Designing an antibody Fv against Pseudomonas aeruginosa MsrB

This site on the peptide methionine sulfoxide reductase MsrB of Pseudomonas aeruginosa posed a problem of mixed chemistry. Hydrophobic side chains lay among acidic and basic ones, and loops rich in glycine, serine and proline offered backbone as well as side chains. A binder had to cover the nonpolar surface while finding partners for the polar groups it removed from water.

Target sequence: MSKIDKPLDSWREELTEEQFHICRLGGTERAFSGEYHATKTPGIYHCTCCGTALFDSDAKYDSGSGWPSYFQPVDAEAVRELDDFSHGMHRIEVRCGRCDAHLGHVFPDGPRPTGLRYCINSASLKLVPRES

Starting Fv: VH: QVQLQQSGPRLVRPSQTLSLTCAISGDSISTSPVPWSWIRQSPSRGLEWLGRTYYMRKWYNDYAVSVKSRITVNPDTSRNQFTLQLNSVTPEDTALYYCARPNPEEAGSGSGFAYWGQGTLVTVSS VL: QSALTQPASVSGSPGQSITISCTGTSSDIGLFNFVSWYQQHPDKAPKVLLYEVSKRPSGVSSRFSGSKSGNTASLTISGLQAEDQADYHCSSVNDGELPVFGGGTKLTVL

Here is the predicted structure of the unmutated complex.
């Protein structure tokens, strides 16, 4: 999958103000406020910036955190993980593997099979539902 | 069945390093999808989570703010164990030390510790 | 100081119900539903009674129940029995996603 590298001004023109702030500037939506935190619709969640498939609804679960939570991405290359030392704490940032959009963070308190919780901003995602 | 067996010295002098080992049986530290934690208990402060190690494409650590300048938690996959090192100890580090981990089937997340070692009372005294 | 506040002791008679509270700041307990409760008998390691506020692990009696409202979680023990005499600890996950504990509660069964 080839990387997308685009100027910030180009992203600002393509995205809503909230999407730009979260995806390109590293913001976080408020807990329980995003479109997808309680969504159960089957489908694939794509990067809102570049359209890359990121998470399958089959990996989504209710974590009680207030953000969409997944125990794994669709494949290992879909996301990139980086150490994040901001705010005086250590976390693992998750970015889109293709366009480097900020997605959220991953934690080791998730369920089987991975034990991981990918805690993702709804603003970074666009759900493409499967046919019923 | 998963069992956690602790070992290490029970007396440590001030300014030295406290070192403890937690040996795992009935599961594998390299393949189990859980974090591996150290927790201590004292009469004055109760239970206190100290830190953890976990694997996610590589090994990571998280440490409590109160000890993060002095603590190291390391996996040892070849011996199926993990260790605690706490540097520059003082008498305030006297406590009963536990290793612990969750059960993702029933306890859910890293906040629910389903398996505990037997405990090691460590006294820090000259 | 413990991140979460519990009463130092509670007591009850056999057959009664008792409730132990666990309170913290919004950042220590108010953000998530990641509250756990532990029972600890003397000279024993803690045993998990509840996780995710109200879920019981396999083998834990339905006499133990849990709830959370705002920044306060509660453990209720119904039909109190002599073997319930123990220390009880709560835990949560803070805004840094790290575990935190309460100071513990000694339950005496009269």
């Amino acid at each position: 999958m080839s990387k997308i590298d685009k100027p910030l001004d180009s992203w600002r023109e393509e995205l809503t103000e909230e999407q730009f702030h979260i995806c390109r500037l590293g913001g976080t939506e408020r807990a329980f406020s995003g479109e997808y935190h309680a969504t159960k619709t089957p489908g694939i969640y794509h990067c809102t910036c570049c359209g890359t498939a990121l998470f399958d609804s089959d990996a989504k679960y209710d974590s009680g955190s207030g953000w969409p939570s997944y125990f794994q991405p669709v494949d290992a290359e879909a996301v990139r993980e980086l150490d994040d030392f901001s705010h005086g704490m250590h976390r693992i940032e998750v970015r889109c593997g293709r366009c480097d959009a900020h997605l959220g963070h991953v934690f080791p308190d998730g369920p089987r099979p991975t034990g991981l919780r990918y805690c993702i901003n709804s603003a970074s995602l666009k759900l493409v539902p499967r046919e019923s | 069945q998963v069992q956690l067996q602790q070992s290490g010295p029970r007396l440590v002098r001030p300014s030295q390093t406290l070192s403890l080992t937690c040996a795992i049986s009935g599961d594998s530290i390299s393949t189990s999808p859980v974090p591996w934690s150290w927790i201590r208990q004292s009469p004055s402060r109760g239970l206190e989570w100290l830190g953890r190690t976990y694997y996610m494409r590589k090994w990571y650590n998280d440490y409590a703010v109160s000890v993060k300048s002095r603590i190291t938690v390391n996996p040892d996959t070849s011996r199926n164990q993990f260790t605690l090192q706490l540097n520059s100890v003082t008498p305030e580090d006297t406590a009963l030390y536990y290793c612990a981990r969750p059960n993702p089937e029933e306890a859910g997340s890293g906040s629910g510790f389903a398996y505990w070692g037997q405990g090691t009372l460590v006294t820090v005294s000259s | 100081q413990s991140a979460l506040t519990q009463p130092a002791s509670v007591s009850g008679s056999p057959g009664q119900s008792i409730t132990i509270s666990c309170t913290g700041t919004s950042s220590d307990i108010g953000l998530f539903n990641f509250v756990s409760w532990y029972q600890q008998h003397p000279d024993k390691a803690p045993k998990v009674l509840l996780y995710e506020v109200s879920k019981r692990p396999s083998g834990v009696s339905s006499r133990f129940s849990g709830s959370k409202s705002g920044n306060t979680a509660s453990l209720t023990i119904s039909g109190l029995q002599a073997e319930d005499q123990a220390d009880y600890h709560c835990s949560s996950v803070n805004d840094g996603e790290l575990p935190v504990f309460g100071g513990g509660t000694k339950l005496t069964v009269l």

Binder residues are marked HC (heavy chain) or LC (light chain) and numbered sequentially along each chain, while unmarked residues belong to the target. All structures and binding effects described here were computed, not measured. Each design was made from, and compared with, the best one so far, called the parent.

1. HC Tyr54 to Phe in CDR-H2 was paired with LC Phe32 to His in CDR-L1. The old residues rested on target Pro108 and Ser65, respectively. In our computational screen, the pair was predicted to strengthen binding. HC Phe54 kept Pro108 and added Ile92, while LC His32 hydrogen-bonded to the Ser65 backbone and lay against Trp67. Either substitution could have been responsible, and both were carried forward.

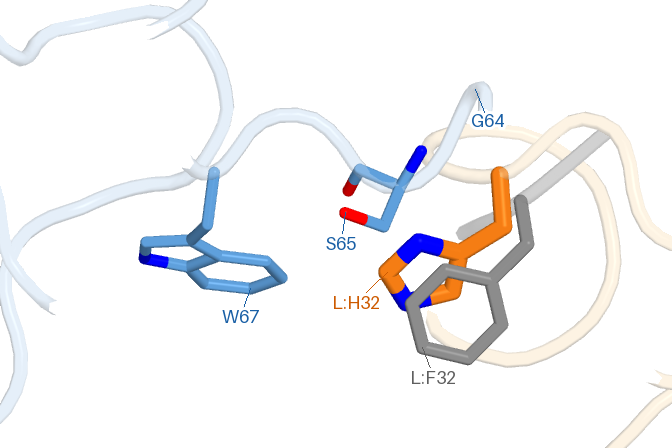
LC Phe32 to His, with the old side chain gray, the new one orange, and target Gly64, Ser65 and Trp67 blue. Each close-up shows one of several predicted models, with close polar atoms joined by dashes; a bond that most other predictions lack is treated as absent in the text.

2. LC Asn33 to Tyr altered a CDR-L1 residue that met target Gly64 through packing and a backbone hydrogen bond. Introducing it gave no real shift in predicted binding. The tyrosine kept both contacts and reached target Phe32, but LC His32 lost its Ser65 bond and Trp67 contact, so gains and losses may have cancelled. The parent was retained.

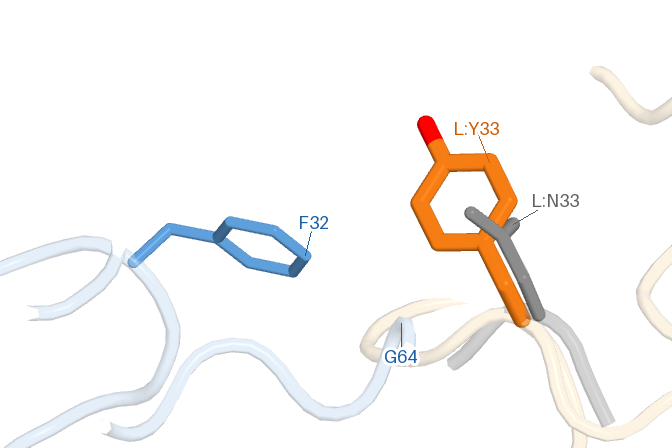
LC Asn33 to Tyr beside target Phe32 and Gly64.

3. HC Pro33 to His in CDR-H1 came with LC Phe34 to Tyr in CDR-L1. The proline had touched Pro113 and Thr114, and the phenylalanine Ser65 and Arg117. Introduced into this binder, the pair was a setback for modelled binding. LC Tyr34 hydrogen-bonded to Arg117, but HC His33 gave up Pro113, and HC framework bonds to target His90 and Gly88 disappeared. These losses may have outweighed the gain, though neither substitution could be singled out.

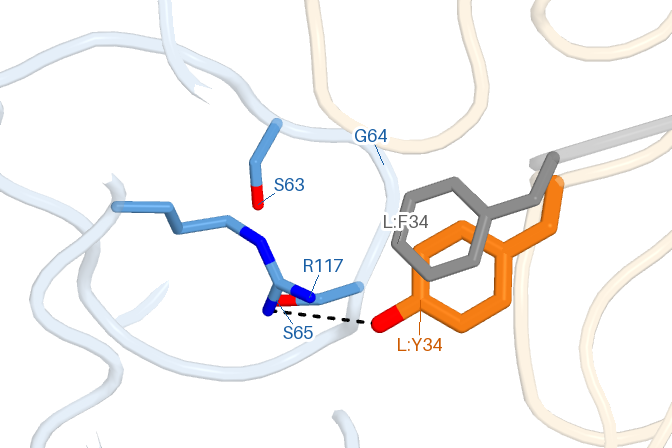
LC Phe34 to Tyr with target Ser63, Gly64, Ser65 and Arg117.

4. HC Phe54 to Tyr restored the hydroxyl to a ring that lay against Ile92 and Pro108. By prediction, this likely left complex formation unaffected. Tyrosine touched the same partners, suggesting that the hydroxyl mattered little and that the gain in design 1 came from the light chain. The parent kept phenylalanine.

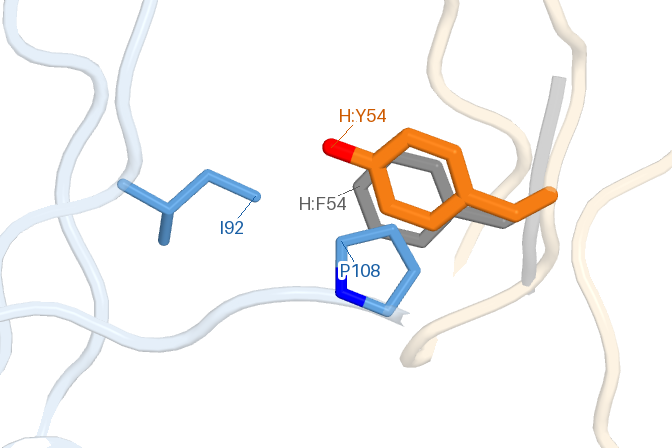
HC Phe54 to Tyr beside target Ile92 and Pro108.

5. HC Met56 to Arg in CDR-H2 was combined with HC Pro102 to Gly in CDR-H3. The methionine had contacted Glu81, Ile92, Val106 and Leu116, whereas the proline had no consistent partner. This variant roughly kept its predicted affinity and was not adopted. HC Arg56 retained Leu116, formed a salt bridge with Glu81 and hydrogen-bonded to Tyr118. However, the binder shifted and HC Arg57 left Ala76, perhaps offsetting those bonds.

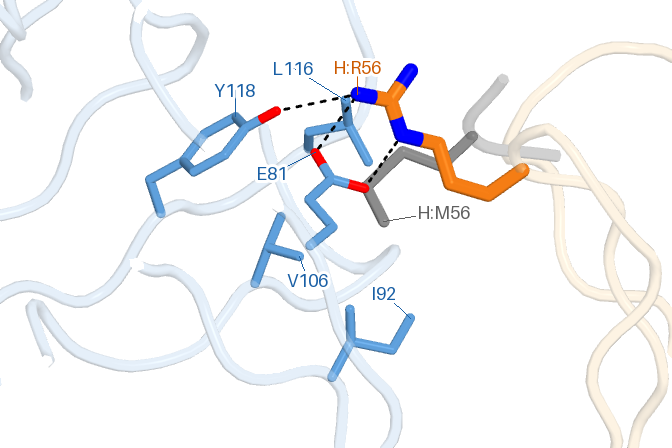
HC Met56 to Arg among target Glu81, Ile92, Val106, Leu116 and Tyr118.

6. LC His32 to Phe removed the imidazole that bonded to the Ser65 backbone and touched Trp67. The computed interaction with the target suffered. Phenylalanine packed against both residues, but its side chain could not hydrogen-bond. Together with design 4, this credited the earlier gain to LC His32, plausibly because a polar ring suited this stretch of backbone.

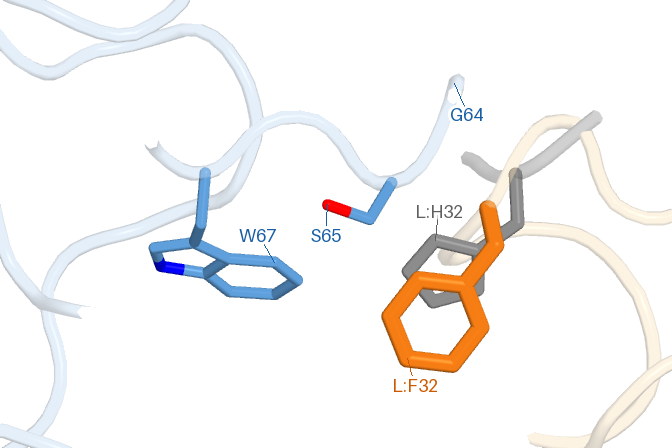
LC His32 to Phe with target Gly64, Ser65 and Trp67.

7. HC Pro33 to Ile replaced the ring resting on Pro113 and Thr114 with a branched side chain. In our screen, it was predicted to leave binding about unchanged. Isoleucine kept Thr114 and exchanged Pro113 for Arg112 and Gly115. One set of packing contacts apparently served as well as the other, and the parent stood.

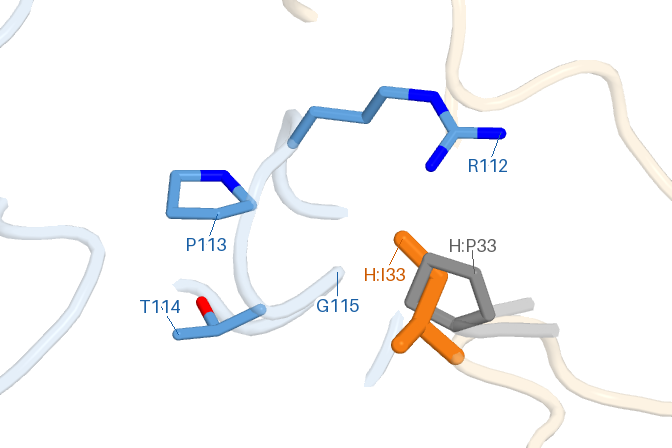
HC Pro33 to Ile along target Arg112, Pro113, Thr114 and Gly115.

8. HC Asn61 to Gln lengthened a CDR-H2 residue whose backbone hydrogen-bonded to His90. Making this substitution produced no appreciable shift in computed binding. Glutamine only grazed His90, but new contacts elsewhere, including a bond from HC Ser109 to Arg117, may have compensated. It was not carried forward.

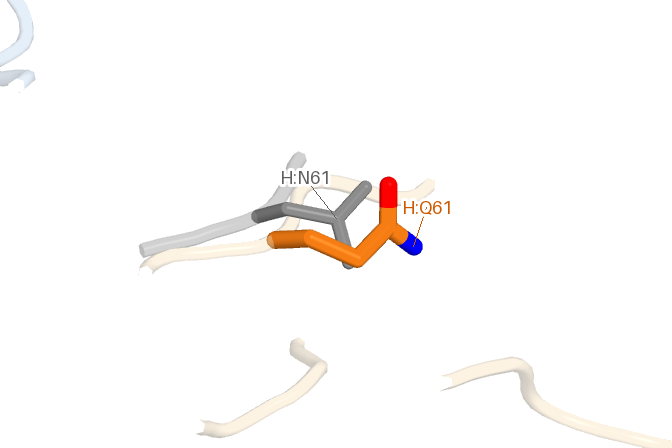
HC Asn61 to Gln, with no target residue near enough to draw.

9. HC Pro33 to Tyr and HC Phe54 to Leu were made together. The proline had lain on Pro113 and Thr114, and the phenylalanine on Ile92 and Pro108. In this binder, the pair was a large setback for predicted binding. The complex could not be modelled reliably, so contacts offered no explanation, and the effect of adding one aromatic ring could not be separated from that of removing the other.

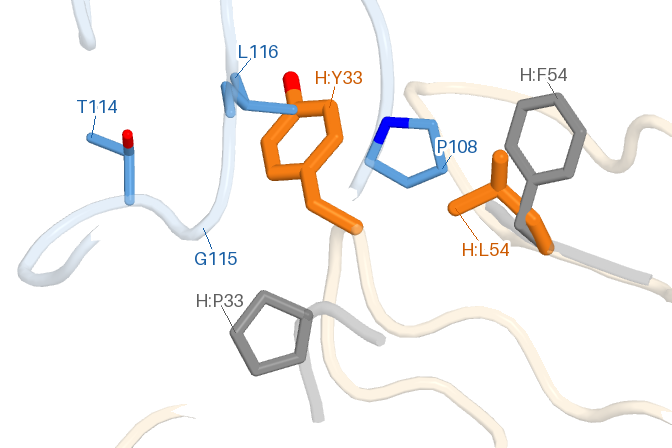
HC Pro33 to Tyr and HC Phe54 to Leu, with the old binder overlaid on the new pose near target Pro108, Thr114, Gly115 and Leu116.

10. HC Pro35 to Trp enlarged a CDR-H1 residue that sat against Pro108. According to the prediction, it likely disfavored complex formation. The indole spread over Phe107, Pro108 and Asp109, but HC Arg52 lost Pro108 and HC Phe54 lost Ile92. The bulky ring probably won its contacts by displacing its neighbors.

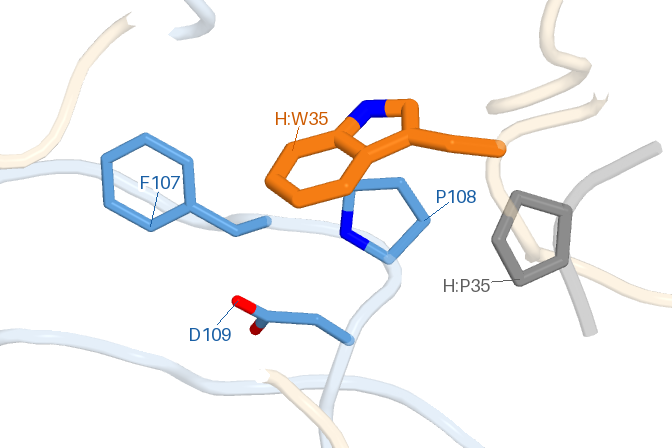
HC Pro35 to Trp beside target Phe107, Pro108 and Asp109.

11. HC Met56 to Arg, now alone, replaced the side chain touching Glu81, Ile92, Val106 and Leu116. The variant lost predicted affinity. Arginine again bonded to Glu81 and Tyr118, while HC Arg57 lost Ala76 and HC Asp62 lost its bond to His90. Accommodating so long a side chain may have cost more than the salt bridge returned. The comparison with design 5 suggested that HC Pro102 to Gly had softened this penalty.

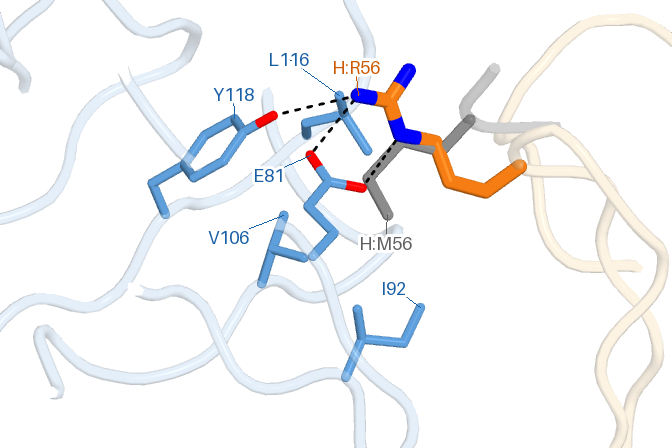
HC Met56 to Arg with target Glu81, Ile92, Val106, Leu116 and Tyr118.

12. HC Gly108 to Phe in CDR-H3 accompanied LC Gly96 to Asn in CDR-L3. The first glycine had brushed Asp109 and Gly110, and the second Met89, Arg91 and Phe107. The modelled interaction between the target and this variant suffered. HC Phe108 covered Tyr61, Ser63, Asp109, Gly110 and Arg117, and LC Asn96 met Met89, yet CDR-H2 lost contacts with Ala76 and Glu81. Added bulk or reduced backbone freedom at either position could have been the cause.

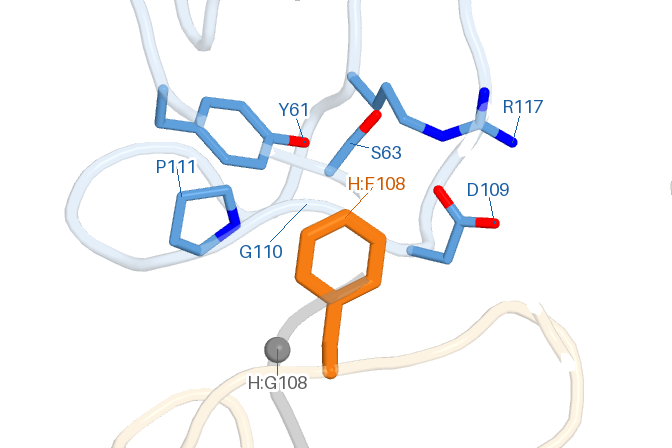
HC Gly108 to Phe among target Tyr61, Ser63, Asp109, Gly110, Pro111 and Arg117.

13. LC Leu31 to Phe changed a CDR-L1 residue in marginal contact with target Ala31, Phe32, Gly64 and Ser65. Our screen predicted that it would weaken binding. The ring reached Trp67, but CDR-H2 lost packing against Pro108, Ile92 and Glu81. Extra bulk on the light chain may have unsettled the fit of the heavy chain.

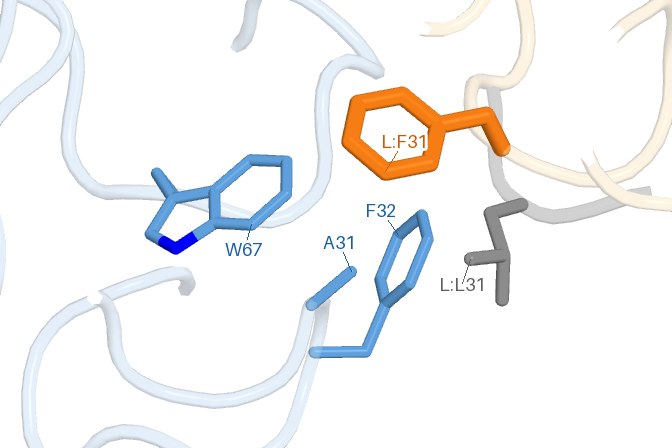
LC Leu31 to Phe near target Ala31, Phe32 and Trp67.

14. HC Met56 to His put an imidazole where methionine had met Glu81, Ile92, Val106 and Leu116. Introducing it gave an improvement in predicted binding. Histidine hydrogen-bonded to Glu81 and Tyr118 while packing against Glu81 and Leu116. Arginine had reached the same partners without benefit, so the advantage probably lay in making those bonds with a compact side chain. This design became the parent.

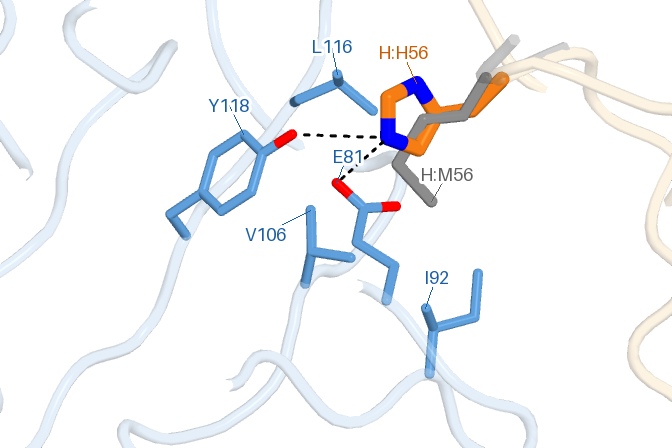
HC Met56 to His among target Glu81, Ile92, Val106, Leu116 and Tyr118.

15. LC Glu52 to Trp replaced a CDR-L2 acid that only skimmed Ser63. Introduced into the new parent, it was a setback for computed binding. Tryptophan lay across target Asp62, Ser63 and Gly64 and bonded to the Ser63 backbone, but HC His56 lost its bond to Tyr118. That bond may have been worth more than the added surface.

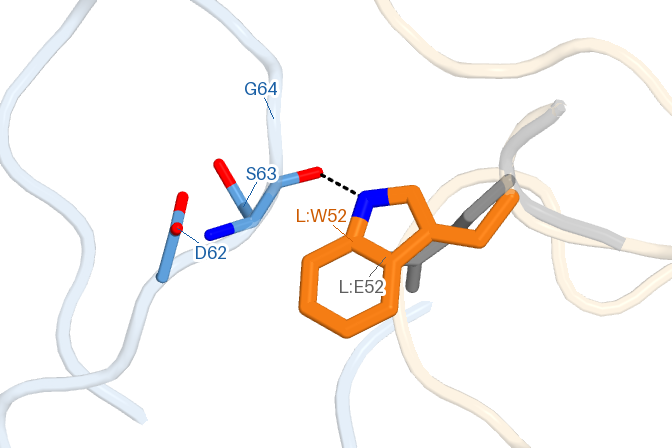
LC Glu52 to Trp beside target Asp62, Ser63 and Gly64.

16. HC Ser109 to Thr in CDR-H3 was paired with LC His32 to Trp. The serine had lightly touched Ser63, Asp109 and Arg117, while the histidine held the Ser65 backbone and Trp67. As modelled, the pair likely left complex formation unaffected. HC Thr109 bonded to the Ser63 backbone and packed against Arg117, and LC Trp32 contacted Ser65 and Trp67 without a hydrogen bond. One bond may have replaced the other, and neither substitution was kept.

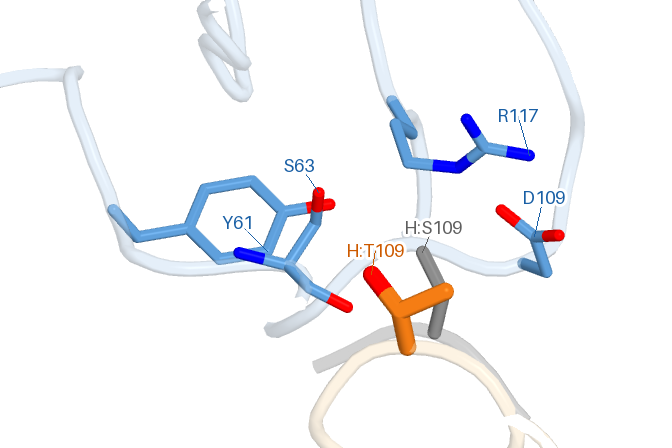
HC Ser109 to Thr with target Tyr61, Ser63, Asp109 and Arg117.

17. LC Leu31 to Ser shrank a side chain that grazed target Ala31, Phe32 and Ser65. The variant roughly kept its predicted affinity. Serine touched Trp67 and bonded backbone to backbone with Gly66, and LC Asn33 gained a bond to Gly64, but LC His32 lost its bond to Ser65. The loop seemed to have traded one arrangement for an equivalent one, and the parent stood.

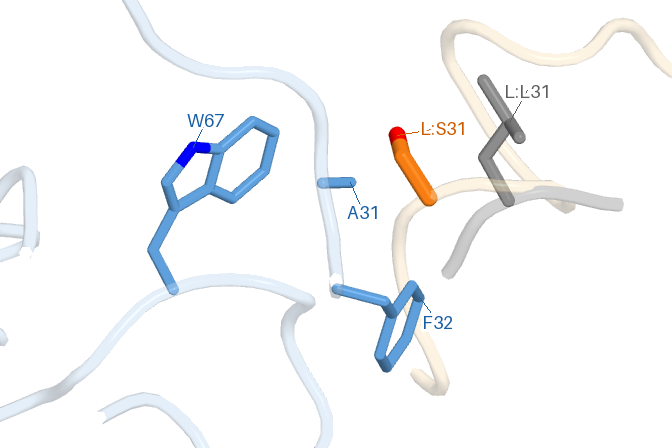
LC Leu31 to Ser near target Ala31, Phe32 and Trp67.

18. HC Glu105 to Asp shortened a CDR-H3 acid that both packed against Arg112 and formed a salt bridge with it. The predicted interaction with the target benefited. Aspartate kept the salt bridge without the packing, so the contacts did not explain the gain. A shorter side chain may have given up less freedom on binding. The substitution was kept.

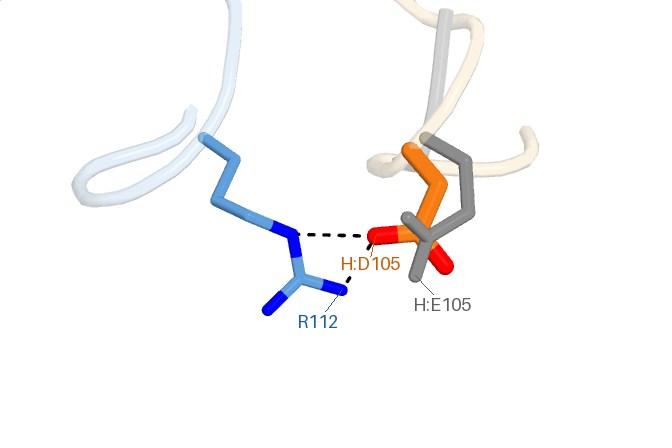
HC Glu105 to Asp beside target Arg112.

Design 18 was the best overall, carrying HC Tyr54 to Phe, HC Met56 to His, HC Glu105 to Asp and LC Phe32 to His. It was predicted to bind far better than the starting Fv, and its interface was modelled with confidence.

Final Fv: VH: QVQLQQSGPRLVRPSQTLSLTCAISGDSISTSPVPWSWIRQSPSRGLEWLGRTFYHRKWYNDYAVSVKSRITVNPDTSRNQFTLQLNSVTPEDTALYYCARPNPDEAGSGSGFAYWGQGTLVTVSS VL: QSALTQPASVSGSPGQSITISCTGTSSDIGLHNFVSWYQQHPDKAPKVLLYEVSKRPSGVSSRFSGSKSGNTASLTISGLQAEDQADYHCSSVNDGELPVFGGGTKLTVL

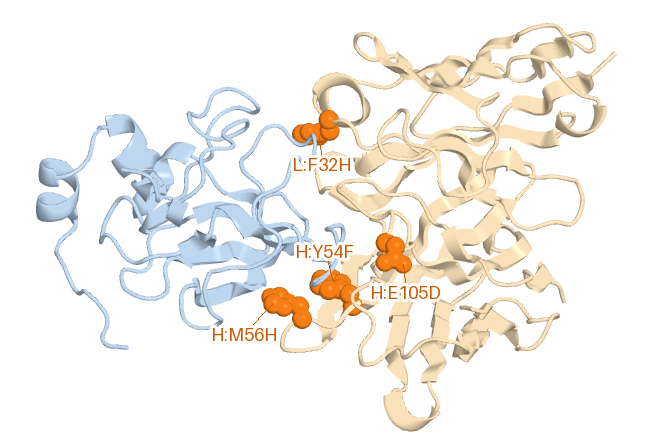
The whole final complex, with the target pale blue, the binder pale orange and the side chains that differ from the start as orange spheres.

Against this target, the predictions favored compact polar side chains at existing points of contact: histidine at HC 56 for Glu81 and Tyr118, histidine at LC 32 beside Ser65 and Trp67, and aspartate at HC 105 for Arg112. The Ser65 hydrogen bond appeared replaceable when other contacts formed. Nonpolar packing came from phenylalanine or tyrosine at HC 54 against Ile92 and Pro108, proline at HC 35 against Pro108, and proline or isoleucine at HC 33 against Thr114. Salt bridges from HC Arg57 to Glu81 and from LC Glu97 to Arg117 were present at both start and finish, although their value went untested.

The predictions disfavored arginine alone at HC 56, phenylalanine at LC 32, and large aromatic replacements at HC 35, LC 31 and LC 52. Each made contacts of its own while others were lost elsewhere. What the models favored was a side chain that satisfied nearby polar groups while disturbing little of the surrounding fit.